Student: The target is a receptor L-domain domain-containing protein: MWPKMLRYFLIASFIYVFVSASDSSEEQEECKDFVHNLVVAESPKKNYPARITNLTGVLYTADVKPSCYNKRPNVYMPGYAKMIDGELHVERDFDLVKDGYLRMTVRGLDFDDPICLNGTSQFIALPDYFCRIELCNFIGIEMCHILQRKGIHTFEELEEKLHFNRTLVLPEPPSLLGISLLDLFSGEFNFVFALETEGQTILEVEVPTNDKYLQIGVA

The starting minibinder is: SKKELKKILLEALKEVFKLMEEKIKKLDEDGDDLSPQQKMSAKFWYVFMAILFNMKVKKLLNQ

This is the structural model for those sequences.
């Protein structure tokens, strides 16, 4: 136990040096709300029994200012994401509560291969748990009960039934030994989420689709 | 030594993953001041941070 604490101090110091050495300067550029901070997500295939259309959100800093970098959306943490539009079309009832999993494929701009591939970690040190999550443990059972029903689901429905707040809070990044980890995971990434239940994929959505990658923590 | 540094970085990755798992589990058990929606957002972002941290460190190790 104690030797691992010493290793953590050394590891945090090395990581901090690497992150600080790669630091970049800022440039004050125009960031128009609903223009430069806009993220769109879409389902890429229509043969699944569920699909998402025009899932749209806008990103903000902690000061509630539009968040972007080089006129492209940037996830700032802590900060906010406001959900503007989106429909989930569900063609038949499913059981998301018992057997719903969200499988991720995650690609980065500077990486040839994904780190998560359809819910399976492609790196021995990364547990599969981070690439495949139990949906209803994350979004809550009440939301699952609504979304698993046949129909068209909207944020308006969630607001009425669950008092859903469209302004999602992006949390403070965790720190290790007093050092923020945000700079260690900054970059440009693409996410594909596959919702699996009853042993089959029923929904797929790519984030973002209005750009190849989403900027996270670059400013 | 470069070999020792790689071992230390891999141990750091494992401890960060354990930390994120613990934070997610704590949100499920407690989180008195957080709404269900805030818990949802935090849990997803802790998952994302773990993934992205791993990608960044993997890139550094390959340099």
């Amino acid at each position: 136990m104690w030797p691992k604490m010493l290793r953590y101090f050394l590891i945090a110091s090395f990581i901090y040096v690497f992150v600080s050495a790669s630091d970049s300067s800022e440039e004050q550029e125009e960031c128009k709300d609903f223009v430069h901070n806009l993220v769109v997500a879409e389902s890429p295939k229509k043969n699944y029994p569920a699909r998402i259309t025009n899932l749209t959100g806008v990103l903000y800093t902690a000061d509630v200012k539009p968040s972007c970098y080089n006129k492209r959306p940037n996830v700032y943490m802590p900060g906010y994401a406001k959900m503007i539009d989106g429909e989930l079309h569900v063609e038949r009832d499913f059981d998301l509560v018992k057997d719903g999993y969200l499988r991720m494929t995650v690609r980065g701009l500077d990486f040839d291969d994904p780190i998560c591939l359809n819910g399976t970690s492609q790196f021995i040190a990364l547990p599969d748990y981070f690439c495949r999550i139990e949906l209803c443990n994350f979004i809550g059972i009440e939301m699952c009960h609504i979304l698993q029903r046949k129909g068209i689901h909207t944020f308006e429905e969630l607001e009425e039934k669950l008092h859903f707040n469209r302004t999602l809070v992006l949390p403070e990044p965790p720190s290790l030994l007093g050092i923020s980890l945000l700079d260690l995971f900054s970059g440009e990434f693409n996410f594909v989420f596959a919702l699996e239940t009853e042993g089959q994929t029923i929904l797929e959505v790519e984030v973002p689709t209005n750009d190849k990658y989403l900027q996270i923590g670059v400013a | 030594s470069k070999k020792e540094l790689k071992k230390i970085l891999l141990e750091a990755l494992k401890e960060v993953f354990k930390l994120m798992e613990e934070k997610i589990k704590k949100l499920d058990e407690d989180g008195d001041d957080l709404s269900p929606q805030q818990k949802m957002s935090a849990k997803f972002w802790y998952v994302f941070m773990a993934i992205l941290f791993n990608m960044k460190v993997k890139k550094l190790l390959n340099q």

How does it sit?

Tutor: Its second helix lays F44, W45, F48, I51 and L52 against a largely hydrophobic target surface, while its first adds contacts around target F130. All structures and effects on binding here are computed, not measured.

Student: Binder I24 only grazes target Y129. Does I to E at position 24 show enhanced predicted affinity over the start?

Tutor: No, greatly diminished, with no reliable pose. So slight a contact doesn't explain the loss.

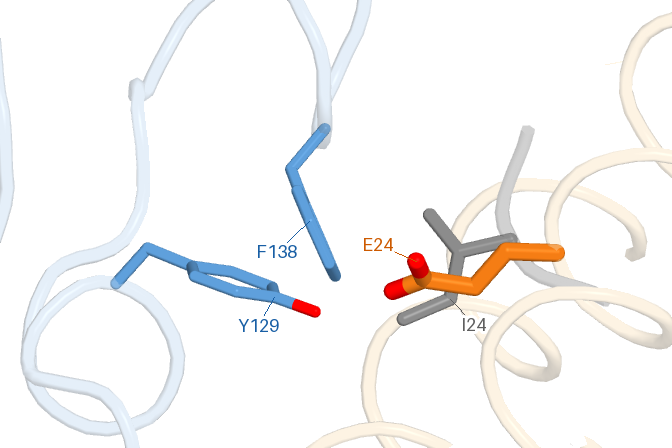
I to E at position 24 beside target Y129 and F138, with the old side chain gray, the new orange and target residues blue. Only one of the repeated predictions is pictured each time, with dashes for its possible hydrogen bonds; only those that persist from model to model count as bonds in the text.

Student: Next come F to V at position 44, I to L at 51 and K to L at 56. The originals touch target L102, M104 and L184 respectively. Is this a gain-of-affinity mutant?

Tutor: No, predicted affinity drops sharply, and the placement becomes uncertain. Reshaping several contacts may spoil the fit, but no substitution is isolated.

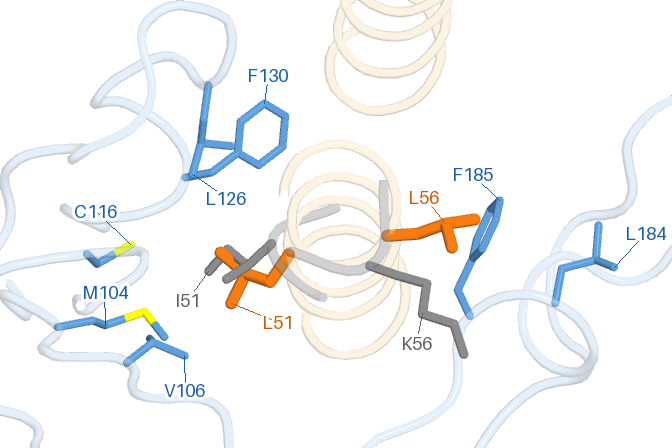
I to L at 51 and K to L at 56, near target M104, V106 and L184.

Student: Binder I51 meets target V106, F53 meets F185, and N54 meets F123. I to W at position 51, F to M at 53 and N to R at 54 would impair recognition. True?

Tutor: True, predicted recognition suffers badly, leaving no dependable complex. Tryptophan may be too bulky for isoleucine's space.

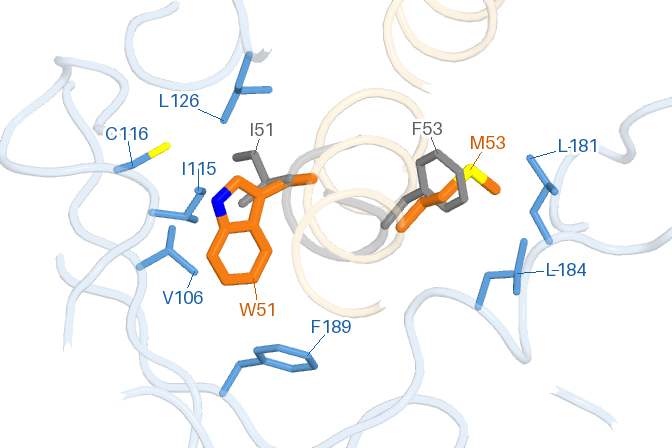
I to W at 51 and F to M at 53, overlaid on the earlier pose near target V106, C116 and L184.

Student: What's the outcome of L to V at position 9, Q to F at 37 and M to I at 55? L9 has no stable contact, Q37 hydrogen-bonds to target N165's backbone, and M55 touches target F111.

Tutor: A large predicted reduction, without a trustworthy pose. Phenylalanine's ring cannot hydrogen-bond as glutamine does, which may contribute.

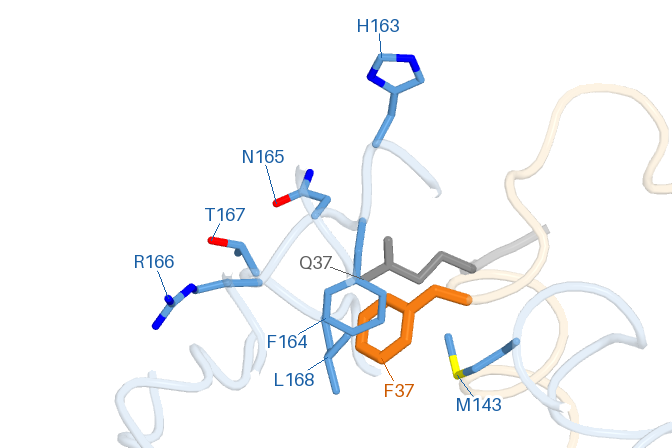
Q to F at 37, overlaid on the earlier pose near target F164, N165 and L168.

Student: Binder M40 rests against target F138 and I139. Does M to F at position 40 enhance affinity?

Tutor: No, modelled affinity is greatly diminished, and no clear pose emerges. A rigid ring probably fits poorly where methionine can bend.

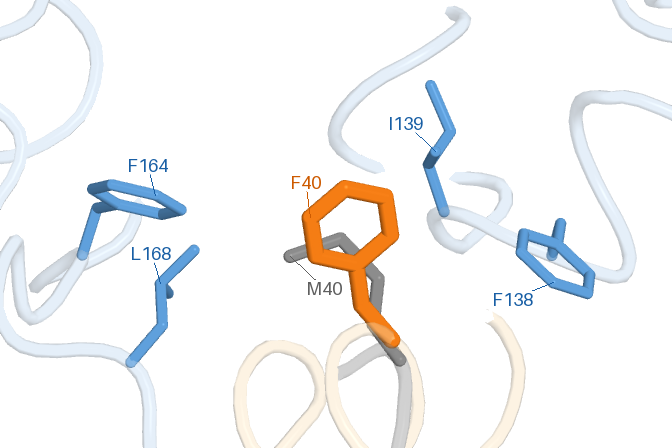
M to F at 40, beside target F138, I139 and F164.

Student: Do F to P at position 48, K to L at 56 and K to R at 59 gain affinity? F48 touches target F191, K56 touches L184, and K59 forms a salt bridge with D110.

Tutor: No, predicted affinity falls steeply, with placement unresolved. Proline plausibly disrupts the helix, though it isn't tested alone. The start remains the current lead.

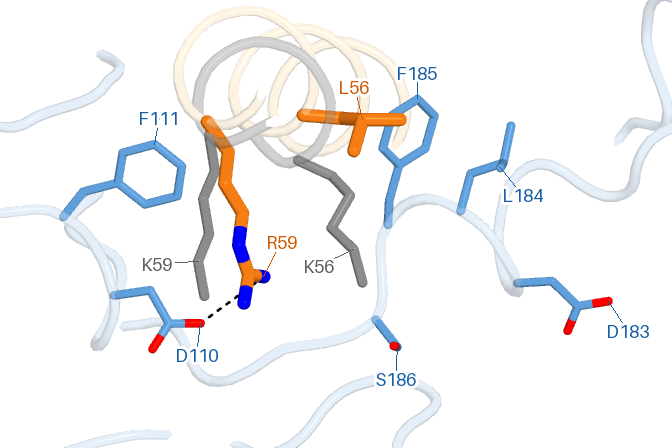
K to L at 56 and K to R at 59, near target D110, F111 and L184.

Student: Binder Q37 contacts target F164, N165 and L168; M55 contacts R107, F111, I115 and F189. Q to S at position 37 with M to S at 55 would impair recognition. True?

Tutor: Not true; predicted recognition improves greatly, making this the current lead. S37 keeps the bond to target N165, while S55 touches only F111 and I115. Binder Q38 gains a bond to target T167's backbone, suggesting that this end of the helix seats better.

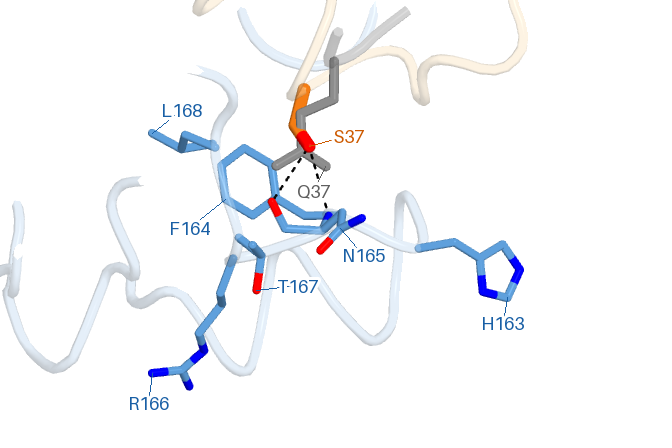
Q to S at 37, beside target F164, N165 and T167.

Student: What's the outcome of S to M at position 55, where serine touches those two target residues?

Tutor: A predicted improvement, carried forward. Methionine also reaches target V106, R107, P114 and F189, probably filling space that serine leaves empty. The current lead now differs from the start only by S37, so serine there accounts for its advantage over the start.

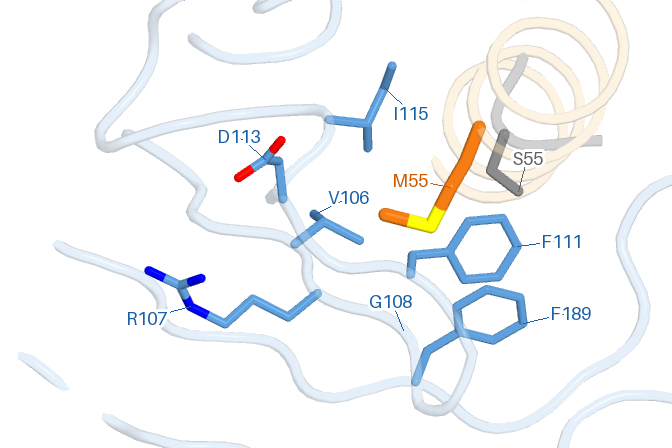
S to M at 55, among target V106, F111, I115 and F189.

Student: Do E to L at position 21, Q to Y at 38 and Y to K at 46 enhance affinity? The originals hydrogen-bond to target Y129, T167 and E172 respectively.

Tutor: No, computed affinity is greatly diminished, with no convincing pose. Disturbing those hydrogen bonds together may be responsible.

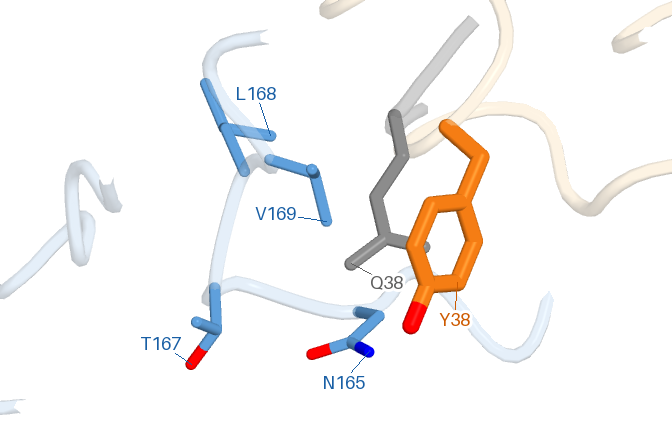
Q to Y at 38, beside target T167 and V169.

Student: Is E to I at position 21 with W to F at 45 a gain-of-affinity pair? E21 bonds to target Y129, and W45 nestles among V75, M77, L170, P171 and I216.

Tutor: No, it reduces predicted affinity. I21 touches target F130 but loses the bond, and F45 no longer reaches I216. Either loss could matter.

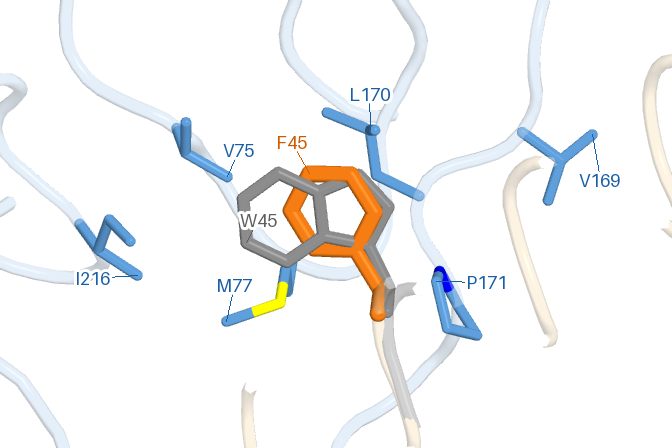
W to F at 45, among target V75, M77 and I216.

Student: Binder K3 has no lasting contact, L13 touches target F123, and F17 spans A125, L126, P127 and F130. K to E at position 3, L to A at 13 and F to V at 17 would impair recognition. True?

Tutor: Not true; predicted recognition improves, and all three enter the current lead. A13 merely brushes the target and V17 loses A125, but binder L10, K14 and M20 gain target F123, A125 and F130 respectively. Smaller side chains may let the first helix settle closer, although the credit cannot be divided.

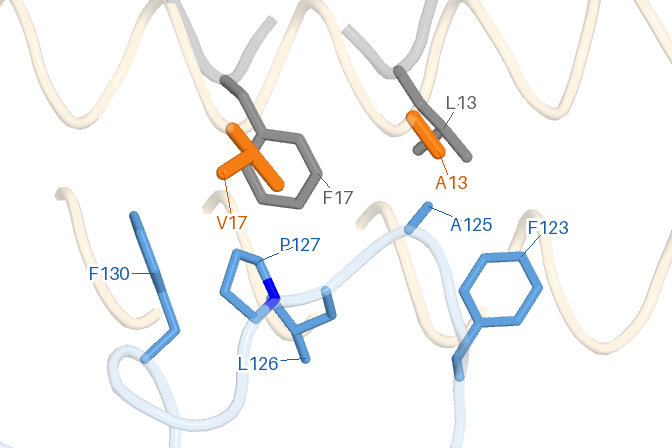
F to V at 17 and L to A at 13, near target F123, A125 and F130.

Student: What's the outcome of M to Q at position 49 with L to I at 61? M49 lies against target M77, P173, P174 and F185, and L61 against F123.

Tutor: No meaningful predicted shift, so the current lead stays. I61 keeps its contact. Q49 loses target P173 but bonds to E172's backbone, perhaps compensating.

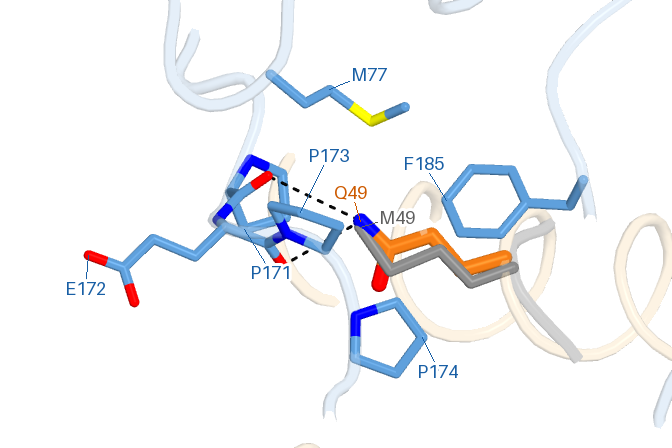
M to Q at 49, beside target M77, E172 and P174.

Student: Do V to F at position 17, M to W at 49 and K to I at 59 enhance affinity? V17 touches target L126, M49 touches P173, and K59 bonds to D110's backbone.

Tutor: No, expected affinity is diminished. W49 adds target P171 and E172, but F17 trades L126 for Y129, and I59 loses the bond. Binder S37 also loses its hydrogen bond, so the added bulk may shift the binder.

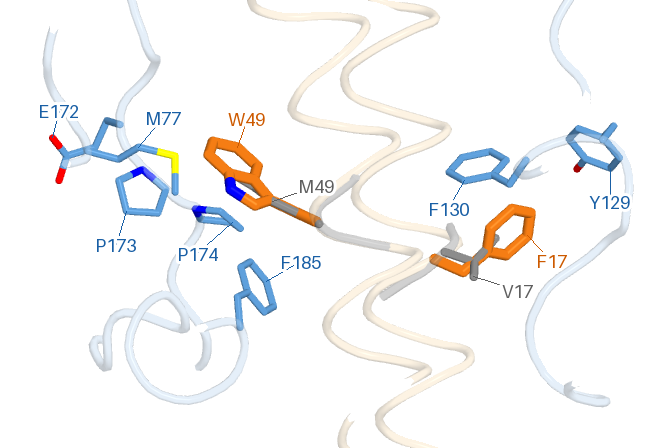
M to W at 49 and V to F at 17, near target Y129, F130 and P173.

Student: Is M to V at position 40 with V to D at 47 a gain-of-affinity pair? M40 contacts target F138, I139 and F164; V47 contacts F130 and F138.

Tutor: No, it lowers modelled affinity. V40 loses target F164 and D47 loses F138. A charge against aromatic rings is probably costly, though the shorter valine may contribute.

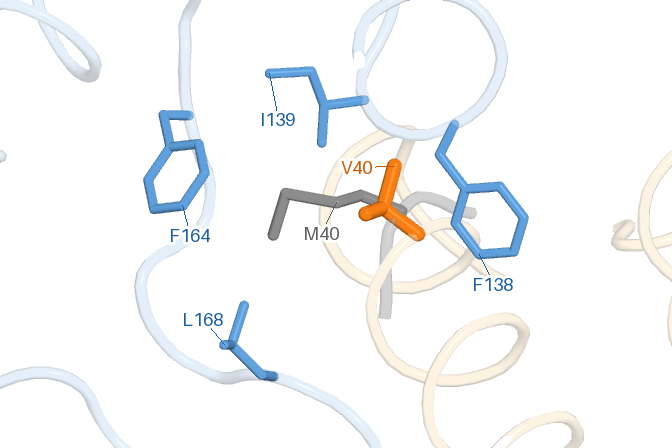
M to V at 40, beside target F138, I139 and F164.

Student: Binder S37 bonds to the target backbone at N165, K56 at D183 and S186, and K58 at Q122. S to D at position 37, K to S at 56 and K to D at 58 would impair recognition. True?

Tutor: Not true; predicted recognition holds steady. Those bonds disappear, while binder V16 and F53 gain target L181. The bonds may add little, or the new packing may offset them.

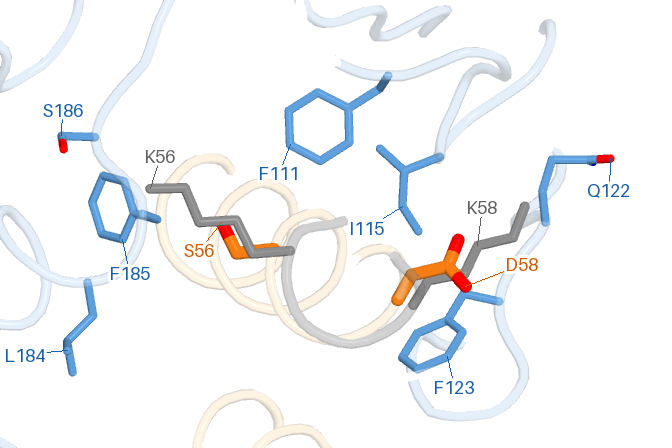
K to S at 56 and K to D at 58, near target Q122, F123 and S186.

Student: What's the outcome of F to D at position 44? The ring sits among target L102, I133, F138 and I139.

Tutor: No meaningful shift is predicted, although D44 retains only F138. New contacts elsewhere, with target L176 and L181, might compensate, but don't clearly explain this tolerance.

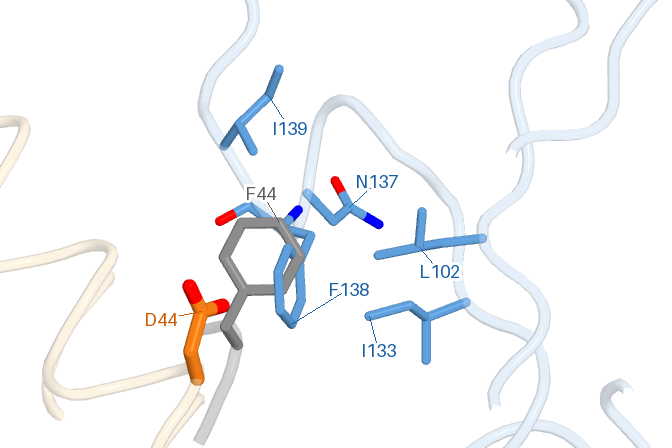
F to D at 44, among target L102, I133 and F138.

Student: Do M to I at position 40, M to L at 49 and M to D at 55 enhance affinity? These methionines touch the target patches around F138, P174 and F111 respectively.

Tutor: No, predicted affinity is comparable. Each replacement packs less widely, but binder K58 gains a salt bridge with target D113, and K43 a bond to F138's backbone, possibly balancing the losses.

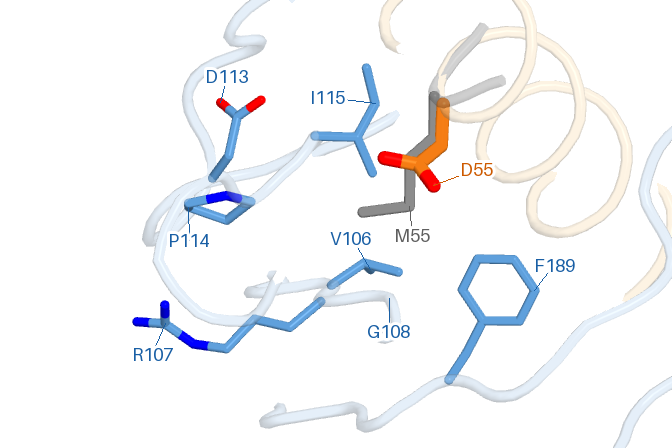
M to D at 55, near target D113, I115 and F189.

Student: Binder F48 presses against target M104, F191 and F193. Is F to S at position 48 a gain-of-affinity substitution?

Tutor: No, computed affinity is essentially unchanged, and the current lead stands. Serine just skims target F191, so the contacts don't explain the result.

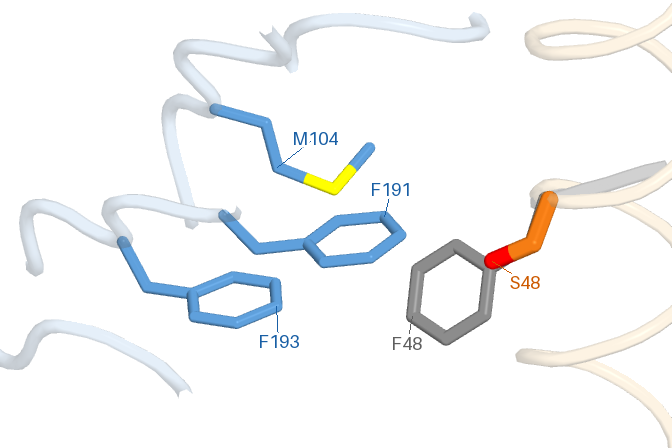
F to S at 48, beside target M104, F191 and F193.

Student: Which design ranks best overall?

Tutor: The one carrying K to E at position 3, L to A at 13, F to V at 17 and Q to S at 37. It has a confidently modelled interface and is predicted to bind far better than the start: SKEELKKILLEAAKEVVKLMEEKIKKLDEDGDDLSPSQKMSAKFWYVFMAILFNMKVKKLLNQ

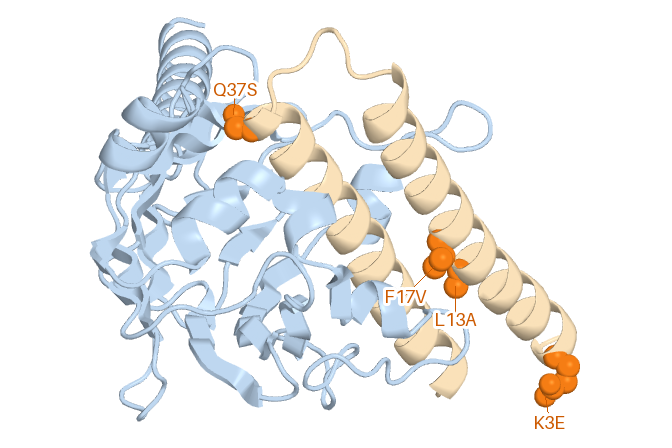
The final complex, with the target pale blue, the binder pale orange and side chains differing from the start as orange spheres.

Student: What does this target want from a binder?

Tutor: The predictions favor a largely hydrophobic second helix with a small polar residue, serine, at binder position 37 beside target N165. Flexible methionine beats phenylalanine at 40, near target F138, and serine at 55, near F111, although one combined mutant tolerates isoleucine and aspartate there. Grouped substitutions give less certain support to small A13 and V17, hydrogen-bonding E21, large aromatic W45, and aliphatic V47 and I51 on the binder.

They argue against glutamate at 24 and, more tentatively, phenylalanine at 37, aspartate at 47, proline at 48 and tryptophan at 49 or 51. Extensive contact doesn't make a residue essential: binder F44 and F48 can each lose their ring with little predicted cost.